# Binder substitutions against a Pseudomonas phage NinX family protein

The target is a NinX family phage protein from Pseudomonas.

Target sequence: MSELVNVETSSLEGRALDWAVAIVEGWTPDRPQDGQLKKNGIIVLAGHHKPDGTKRYSFSPSTSWICGGPLIDKYHFDFTFERLGLVYAYPCDEAGKQVIYIYNDDYRARYGDTHLIAMCRSLVHWKLGEVVTIPAALLEQTP

Starting binder sequence: MSLKEKAYIAIERVRVFLEEMGWIMAPVEDAKFEKLSEDYLGVKLEAKNPKTGSIMIVDLLVGKDMVEATYKKDGEEMVVRVEA

The two are predicted to dock like this:
Amino acid sequence: MSELVNVETSSLEGRALDWAVAIVEGWTPDRPQDGQLKKNGIIVLAGHHKPDGTKRYSFSPSTSWICGGPLIDKYHFDFTFERLGLVYAYPCDEAGKQVIYIYNDDYRARYGDTHLIAMCRSLVHWKLGEVVTIPAALLEQTP
Amino acid sequence: MSLKEKAYIAIERVRVFLEEMGWIMAPVEDAKFEKLSEDYLGVKLEAKNPKTGSIMIVDLLVGKDMVEATYKKDGEEMVVRVEA
């Protein structure tokens, strides 16, 4: 049985962040307790990392440019590099205008340590809001 | 279903997935098939990003109980399971 928990988007990282991005991108939960999703006959694991850093069957847009780069193009992300470890990301429309939505002026959901983390958090914040539901198993770090 | 029939199904699913990501896969006629064993068939293709000219290597491993696709570019790889 998969248990779901509420998590603030600004704190998402790792597998949980990758899972949320997968939900935004239309992947269907298949075995949520394992982070497994499917789409059009393709099966992946959200952000699966072995201790030695190898990835297998992973959808990891927050750490992999093969996965995350296409999202930058799809949503026309603009970035502000403030300093090492602090990047802001903003989705834009096709005319280059930043997507504006009324919110509590909380910039924490639109930033991250890297461009990919910031972009993923910004996308999840935009599409799913300040709080998202995540399978509890994905909040545990792999030993 | 034969391993070759599974391979053609898998190639099509991979093509759809990669095209959603902006990559154009080479025609199936260019695929390199290799019988790895009685139980496994290997398939190799290339995909190109038409905007940058970059090349991605696409390897399929086709077995009776599993099909995997591996995408390789710039020292990075992504492996997915394919239903076929």
């Amino acid at each position: 049985m998969s248990e779901l928990v509420n998590v603030e988007t600004s704190s998402l990282e790792g597998r949980a962040l990758d899972w949320a991005v997968a939900i935004v991108e239309g992947w269907t939960p298949d075995r949520p307790q394992d982070g497994q999703l499917k789409k059009n006959g393709i099966i992946v694991l959200a952000g699966h990392h072995k201790p030695d850093g190898t990835k297998r069957y992973s959808f990891s847009p927050s750490t992999s440019w093969i996965c995350g780069g296409p999202l930058i193009d799809k949503y026309h992300f603009d970035f502000t590099f403030e300093r090492l470890g602090l990047v802001y990301a903003y989705p834009c429309d096709e005319a280059g205008k930043q997507v504006i939505y009324i919110y509590n002026d909380d910039y924490r959901a639109r930033y991250g340590d890297t461009h990919l983390i910031a972009m993923c958090r910004s996308l999840v914040h935009w599409k799913l809001g300040e709080v998202v539901t995540i399978p509890a198993a994905l909040l545990e770090q792999t030993p | 279903m034969s391993l070759k029939e599974k391979a053609y199904i898998a190639i099509e699913r991979v093509r759809v997935f990669l095209e959603e990501m902006g990559w154009i896969m080479a025609p199936v006629e260019d695929a390199k098939f290799e019988k790895l064993s009685e139980d496994y068939l290997g398939v190799k293709l290339e995909a190109k990003n038409p905007k940058t000219g970059s090349i991605m290597i696409v390897d399929l491993l086709v077995g009776k109980d599993m099909v995997e696709a591996t995408y390789k570019k710039d020292g990075e790889e992504m492996v997915v399971r394919v239903e076929a």

Every structure and outcome here is computed, with no laboratory measurement behind it.

## Strand 5 and the adjoining loop

Q: What's the likely effect of E76->M and R81->L on the starting binder, our first baseline?

A: Likely a loss in binding. In binder strand 5, E76 hydrogen-bonds to target S64 and the W65 backbone and rests against I66; methionine only grazes W65 and I66. Further along the strand, L81 keeps arginine's backbone hydrogen bond to target I43 and its packing with I43 and Y57. Binder E68 also loses its salt bridge to target R56. The missing polar contacts are a plausible cause, though the pair is not separated.

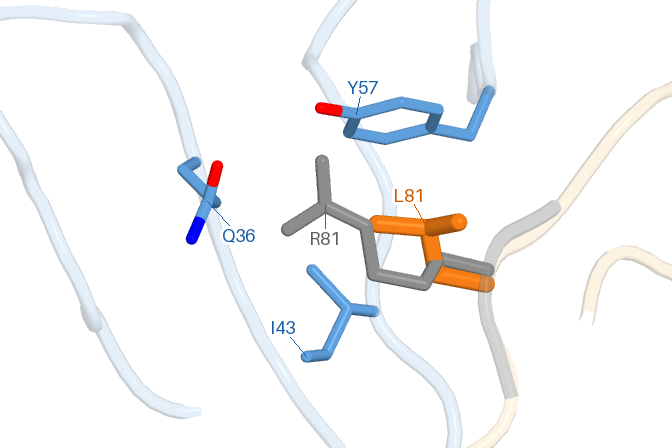
R81->L near target Q36, I43 and Y57, with the old side chain gray, the new one orange and target residues blue. Only one of the repeated predictions is pictured each time, with dashes for its possible hydrogen bonds; the text counts only contacts that most of the models share.

Q: Is the predicted effect of R81->V on affinity positive, negative or null?

A: Essentially null, so the baseline stays. Valine keeps the backbone bond and packing with target I43 but no longer reaches Y57. Neither arginine's charge nor its contact with that ring seems essential.

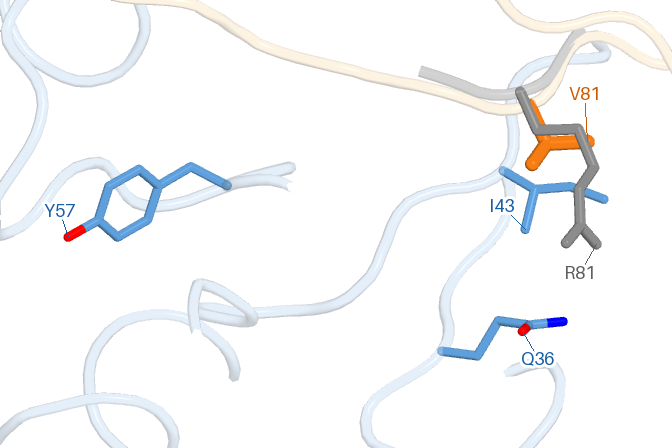
R81->V beside target Q36, I43 and Y57.

Q: Does the E83->L mutant hold on to the target more tightly?

A: Seemingly not; its predicted grip stays similar, and E83 is retained. In the loop after strand 5, both side chains lie against target G41 and I43, and the backbone hydrogen bond to G41 survives. That bond needs no particular side chain, which may explain the tolerance.

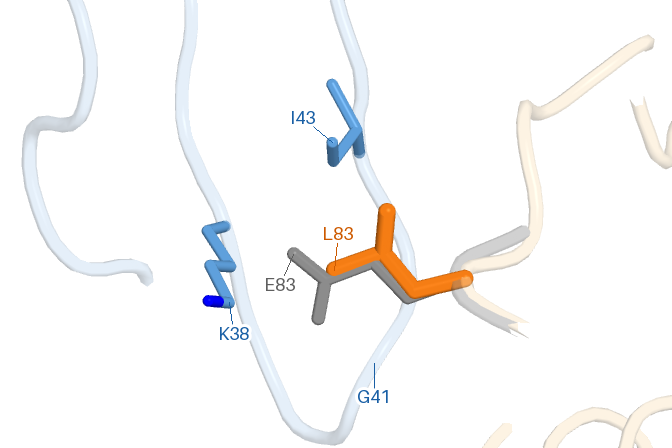
E83->L with target K38, G41 and I43.

## Helix 1 and the contacts along target G41 to V44

Q: Assume E20->F were introduced. Is binding predicted to drop?

A: Yes, it is predicted to drop. E20, on binder helix 1, forms a salt bridge with target K39. Phenylalanine can lean against the lysine but cannot pair with its charge, and that appears to be a poor trade.

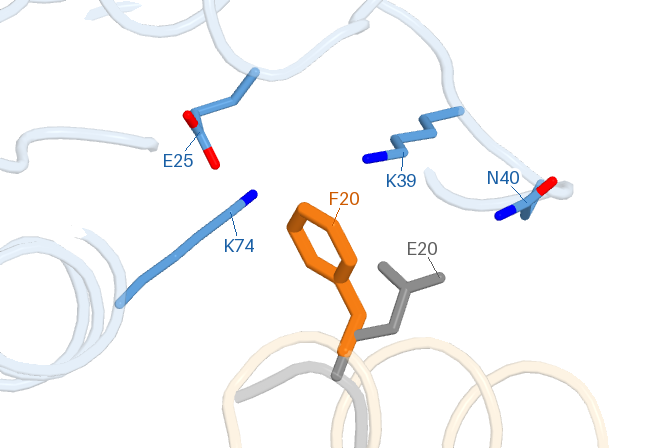
E20->F among target E25, K39, N40 and K74.

Q: Does V82->L make this binder stickier?

A: No, it is predicted to be far less sticky. V82 in strand 5 sits against target I42, whereas leucine only brushes G41 and I42. Both are hydrophobic, so shape is the likely issue: valine is compact and branches next to the backbone, which suits a strand, while leucine carries its bulk further out.

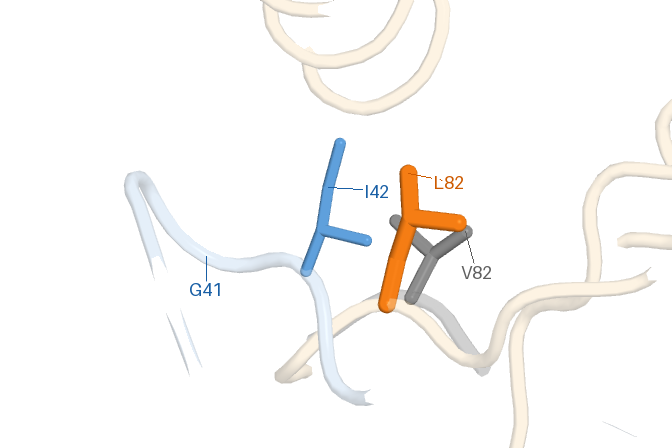
V82->L next to target G41 and I42.

Q: What's the likely effect of R81->Q?

A: Likely a gain in binding, and this mutant becomes the baseline. Glutamine keeps the backbone bond to target I43 but gives up arginine's packing with I43 and Y57, and binder E68 loses its hydrogen bond to Y57. The contacts do not explain the gain. Removing the positive charge is not a sufficient reason either, since valine does that too without a predicted benefit.

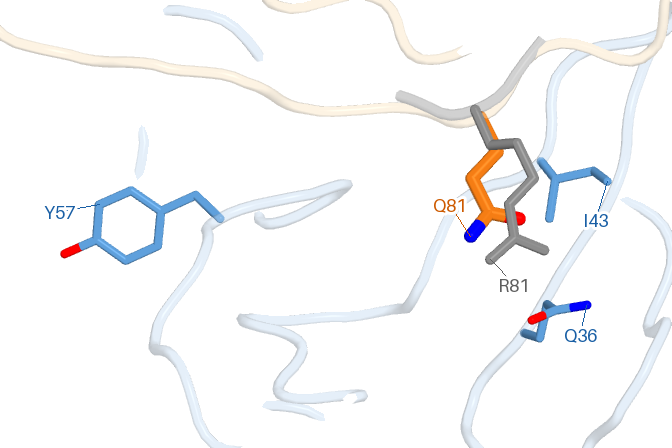
R81->Q alongside target Q36, I43 and Y57.

Q: Is the predicted effect of E20->T with M78->V positive, negative or null?

A: Strongly negative. Threonine loses the salt bridge to target K39 and only skims N40. In strand 5, M78 lies against target F59, I66 and C67; valine keeps the latter two but exchanges F59 for K55 and S58.

Other contacts shift too. Binder E68 regains its bond to target Y57, and binder V79 gains a backbone bond to target K55. Binder R13 leaves target G41, and binder E76 loses its bond to the target I66 backbone. The lost salt bridge echoes E20->F, but either substitution could drive the decline.

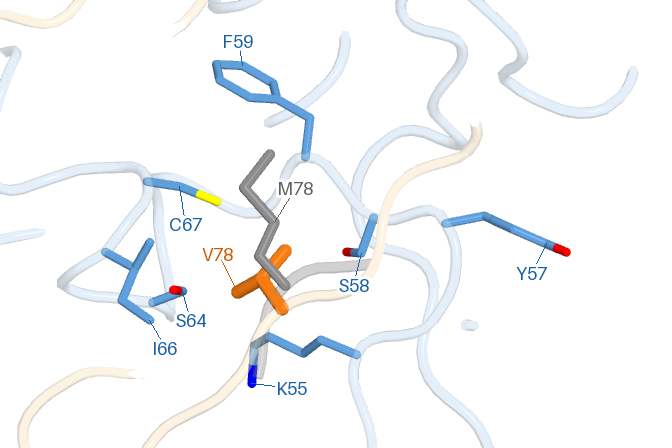
M78->V amid target K55, S58, F59, I66 and C67.

Q: Does the V80->P mutant hold on more tightly?

A: Seemingly not; its predicted grip loosens drastically, and no reliable binding arrangement emerges. V80 sits in strand 5 against target I42 and V44, right beside the backbone bond from binder Q81 to target I43. Proline lacks a backbone NH and restricts the chain's geometry, so it probably distorts this strand.

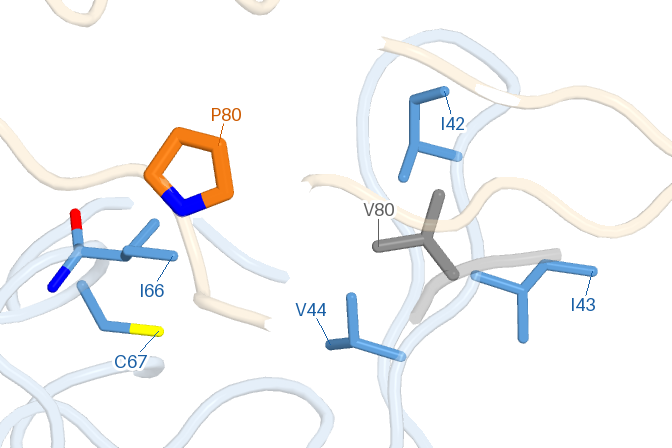
V80->P overlaid on the baseline's pose, near target I42, I43 and V44.

## Strands 2, 4 and 5

Q: Assume E68->D and E77->A were introduced. Is binding predicted to drop?

A: Yes, a drop is predicted. In the baseline, E68 on strand 4 has only marginal contact with target R56. The shorter aspartate makes a salt bridge with R56 and both hydrogen-bonds to and packs against target Y57. Position 77 in strand 5 just grazes target I66 with either side chain. These contacts do not account for the loss: an interface can look richer and still fare worse.

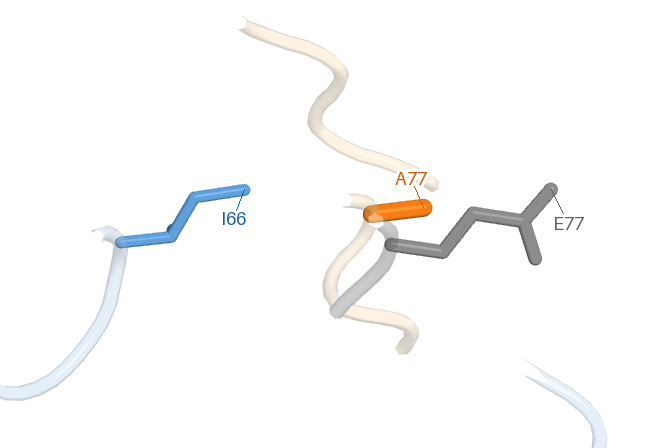
E77->A close to target I66.

Q: Do E76->I and E83->Y together make the binder stickier?

A: No, it is predicted to be much less sticky, with no dependable docking position. In this baseline, E76 hydrogen-bonds to target S64 and the backbones of W65 and I66, which an isoleucine side chain cannot do. E83 now has a salt bridge to target K38 as well as its G41 and I43 contacts, and tyrosine lacks the charge for it. The earlier tolerance of E83->L casts some suspicion on position 76, but that was a different side chain in a different baseline.

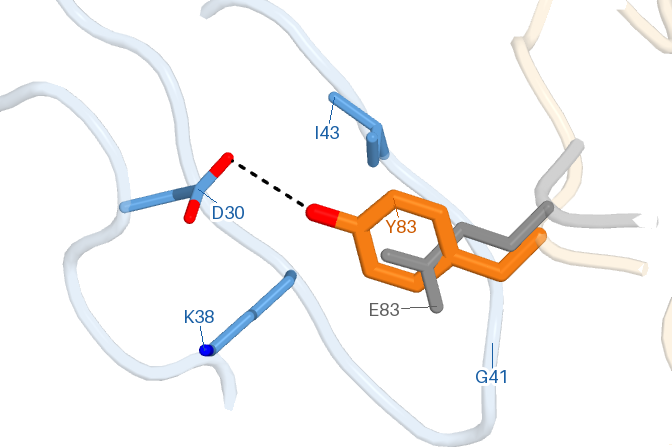
E83->Y with target D30, K38, G41 and I43.

Q: What's the likely effect of V80->I?

A: Likely a large loss in binding. Isoleucine adds just one carbon, yet it touches only target I42 where valine also meets V44. Along the strand, binder E76 loses its bonds to the target W65 and I66 backbones, and binder M78 loses target F59. The site seems tight enough that a little extra bulk unsettles the neighbouring contacts.

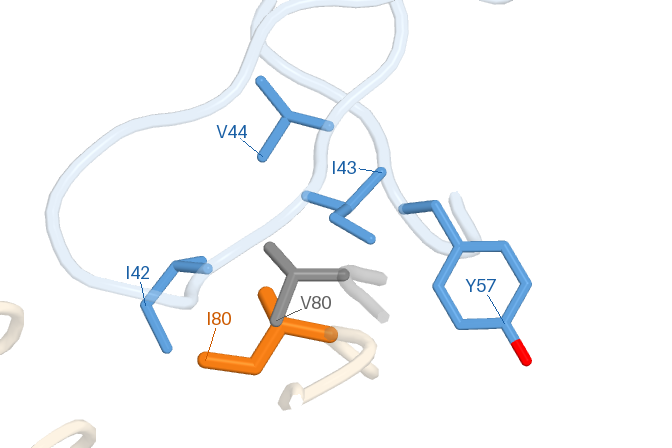
V80->I facing target I42, I43, V44 and Y57.

Q: Is the predicted effect of E46->I with Q81->R positive, negative or null?

A: Negative. Position 46, on binder strand 2, makes no consistent target contact with either side chain. Arginine at 81 keeps the backbone bond and restores packing with target I43 and Y57. The result agrees with the earlier preference for glutamine, although E46->I may contribute through the binder's own fold.

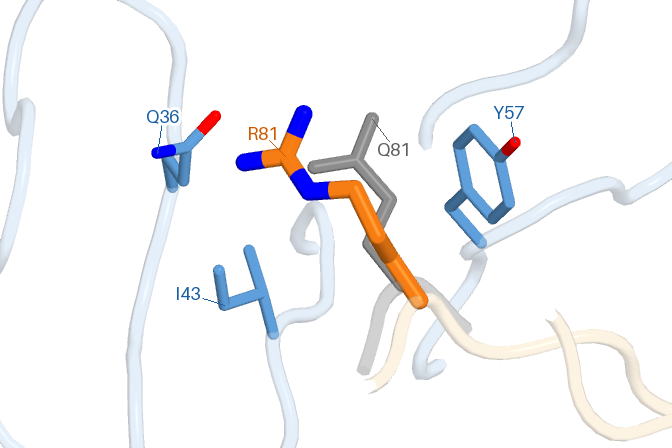
Q81->R near target Q36, I43 and Y57.

## Around target I42 and its neighbours

Q: Does the mutant with F17->P and E20->R hold on more tightly?

A: Seemingly not; its predicted grip is far weaker, and its placement on the target is uncertain. F17 on helix 1 nestles against target W27 and I42, and proline would remove that ring and probably bend the helix. Arginine at 20 replaces the salt-bridge partner of target K39 with a like charge. Either could be enough.

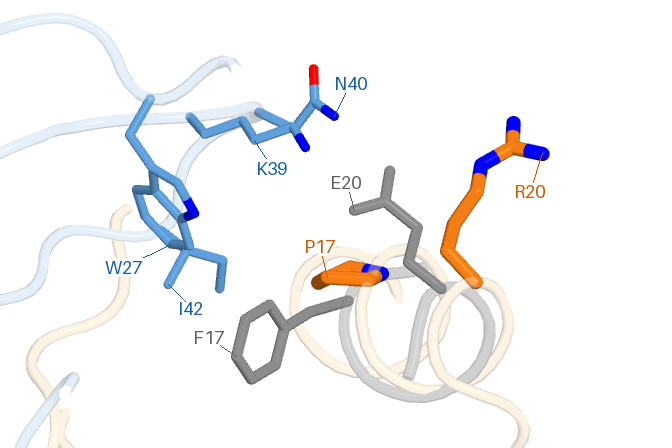
F17->P and E20->R overlaid on the baseline's pose, with target W27, K39, N40 and I42.

Q: Assume E68->G and V82->A were introduced. Is binding predicted to drop?

A: Yes, it is predicted to drop steeply, leaving no trustworthy model of the complex. E68 hardly meets target R56, but glycine's flexibility may weaken strand 4. Alanine at 82 offers less surface to target I42. Alongside V82->L, this hints that valine is the size that fits, though alanine is not tested alone.

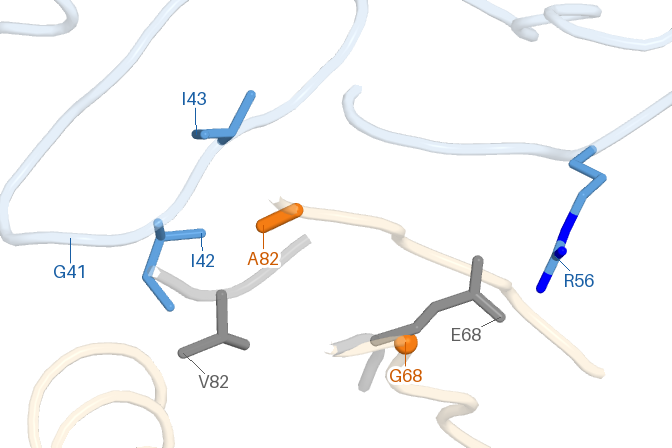
V82->A and E68->G overlaid on the baseline's pose, beside target G41, I42, I43 and R56.

Q: Do F17->L and V80->T together make the binder stickier?

A: Yes, it is predicted to be stickier, and both substitutions enter the baseline. L17 keeps phenylalanine's contacts with target W27 and I42, so an aromatic ring is not required. T80 keeps valine's contacts with target I42 and V44, preserving its size and branching while replacing a methyl with a hydroxyl. Binder M78 loses target F59. Both may suit the space around I42, but the contacts show no clear source for the gain, and neither can be credited alone.

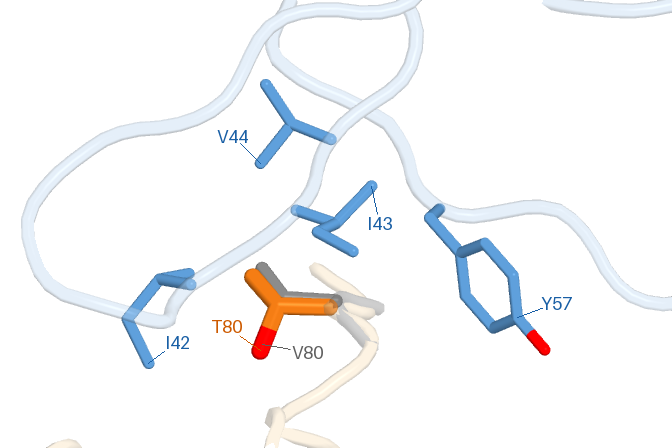
V80->T against target I42, I43, V44 and Y57.

Q: What's the likely effect of E68->F with T80->L?

A: Likely a major loss in binding. E68 has no lasting target contact in this baseline, and phenylalanine adds packing with target Y57. L80 keeps target I42 but loses V44, as isoleucine does. That parallel suggests excess bulk at 80, although F68 may share the blame.

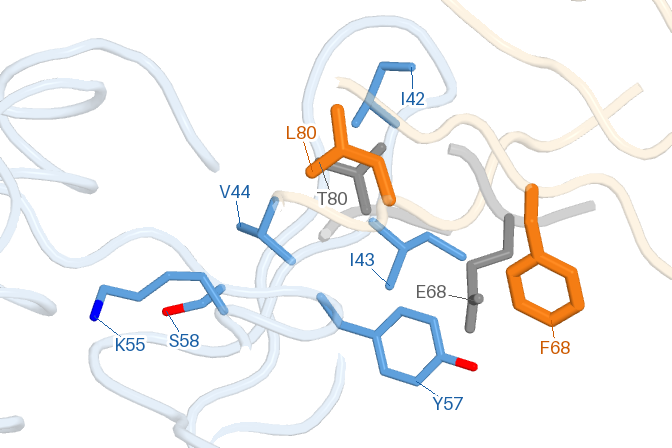
T80->L and E68->F with target I42, V44 and Y57.

Q: Is the predicted effect of L61->M with E83->R positive, negative or null?

A: Sharply negative, and the binder finds no convincing position on the target. L61, in strand 3, has no regular target contact, so methionine would presumably act through the fold. E83 pairs with target K38 and holds against G41 and I43, and arginine would put a positive charge near that lysine. Repulsion is plausible, but this pair does not isolate it.

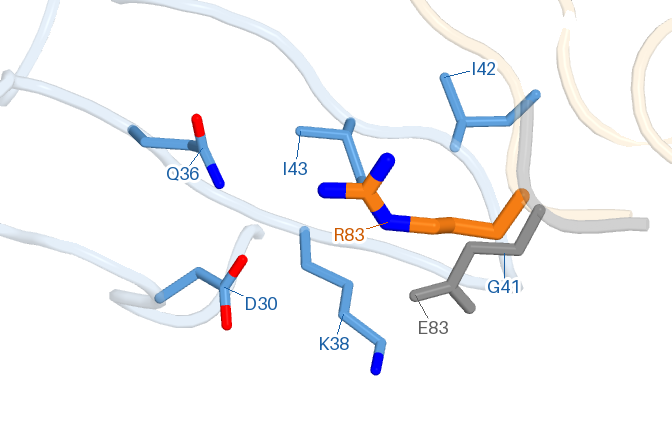
E83->R overlaid on the baseline's pose, near target K38, G41, I42 and I43.

## The whole interface

The best design carries F17->L, V80->T and R81->Q. It is predicted to bind far better than the starting binder, and its interface is modelled with confidence.

Final binder sequence: MSLKEKAYIAIERVRVLLEEMGWIMAPVEDAKFEKLSEDYLGVKLEAKNPKTGSIMIVDLLVGKDMVEATYKKDGEEMVTQVEA

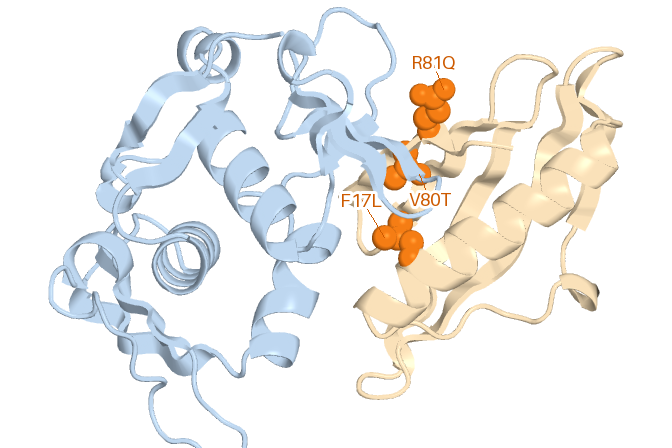
The final complex, with the target pale blue, the binder pale orange and side chains that differ from the start as orange spheres.

The predictions favor a binder whose strand 5 and following loop run along the target's edge, with backbone bonds from position 81 to target I43 and from 83 to target G41. Glutamine fares best at 81, where it also touches I43 in the final model. Target I42 gathers three binder side chains: a hydrophobic one at 17, which also meets W27; a small branched one, threonine or valine, at 80, which also meets V44; and valine at 82. Binder M21 and M78 cover target I66 and, respectively, P70 and C67, though neither is tested alone.

Around this core, the predictions favor keeping glutamate at 20 for target K39 and at 76 for target S64 and the W65 and I66 backbones. Glutamate at 83 pairs with target K38, although leucine is tolerated there in the starting binder.

They disfavor extra bulk at 80 or 82 and proline in strand 5. With less certainty, because these come from paired substitutions, they also disfavor proline in helix 1, hydrophobic replacements at 76 and positive charges facing target K38 or K39. No mutant that adds contact with target Y57 is predicted to improve, so a close fit around I42 looks more valuable than reaching for new contacts.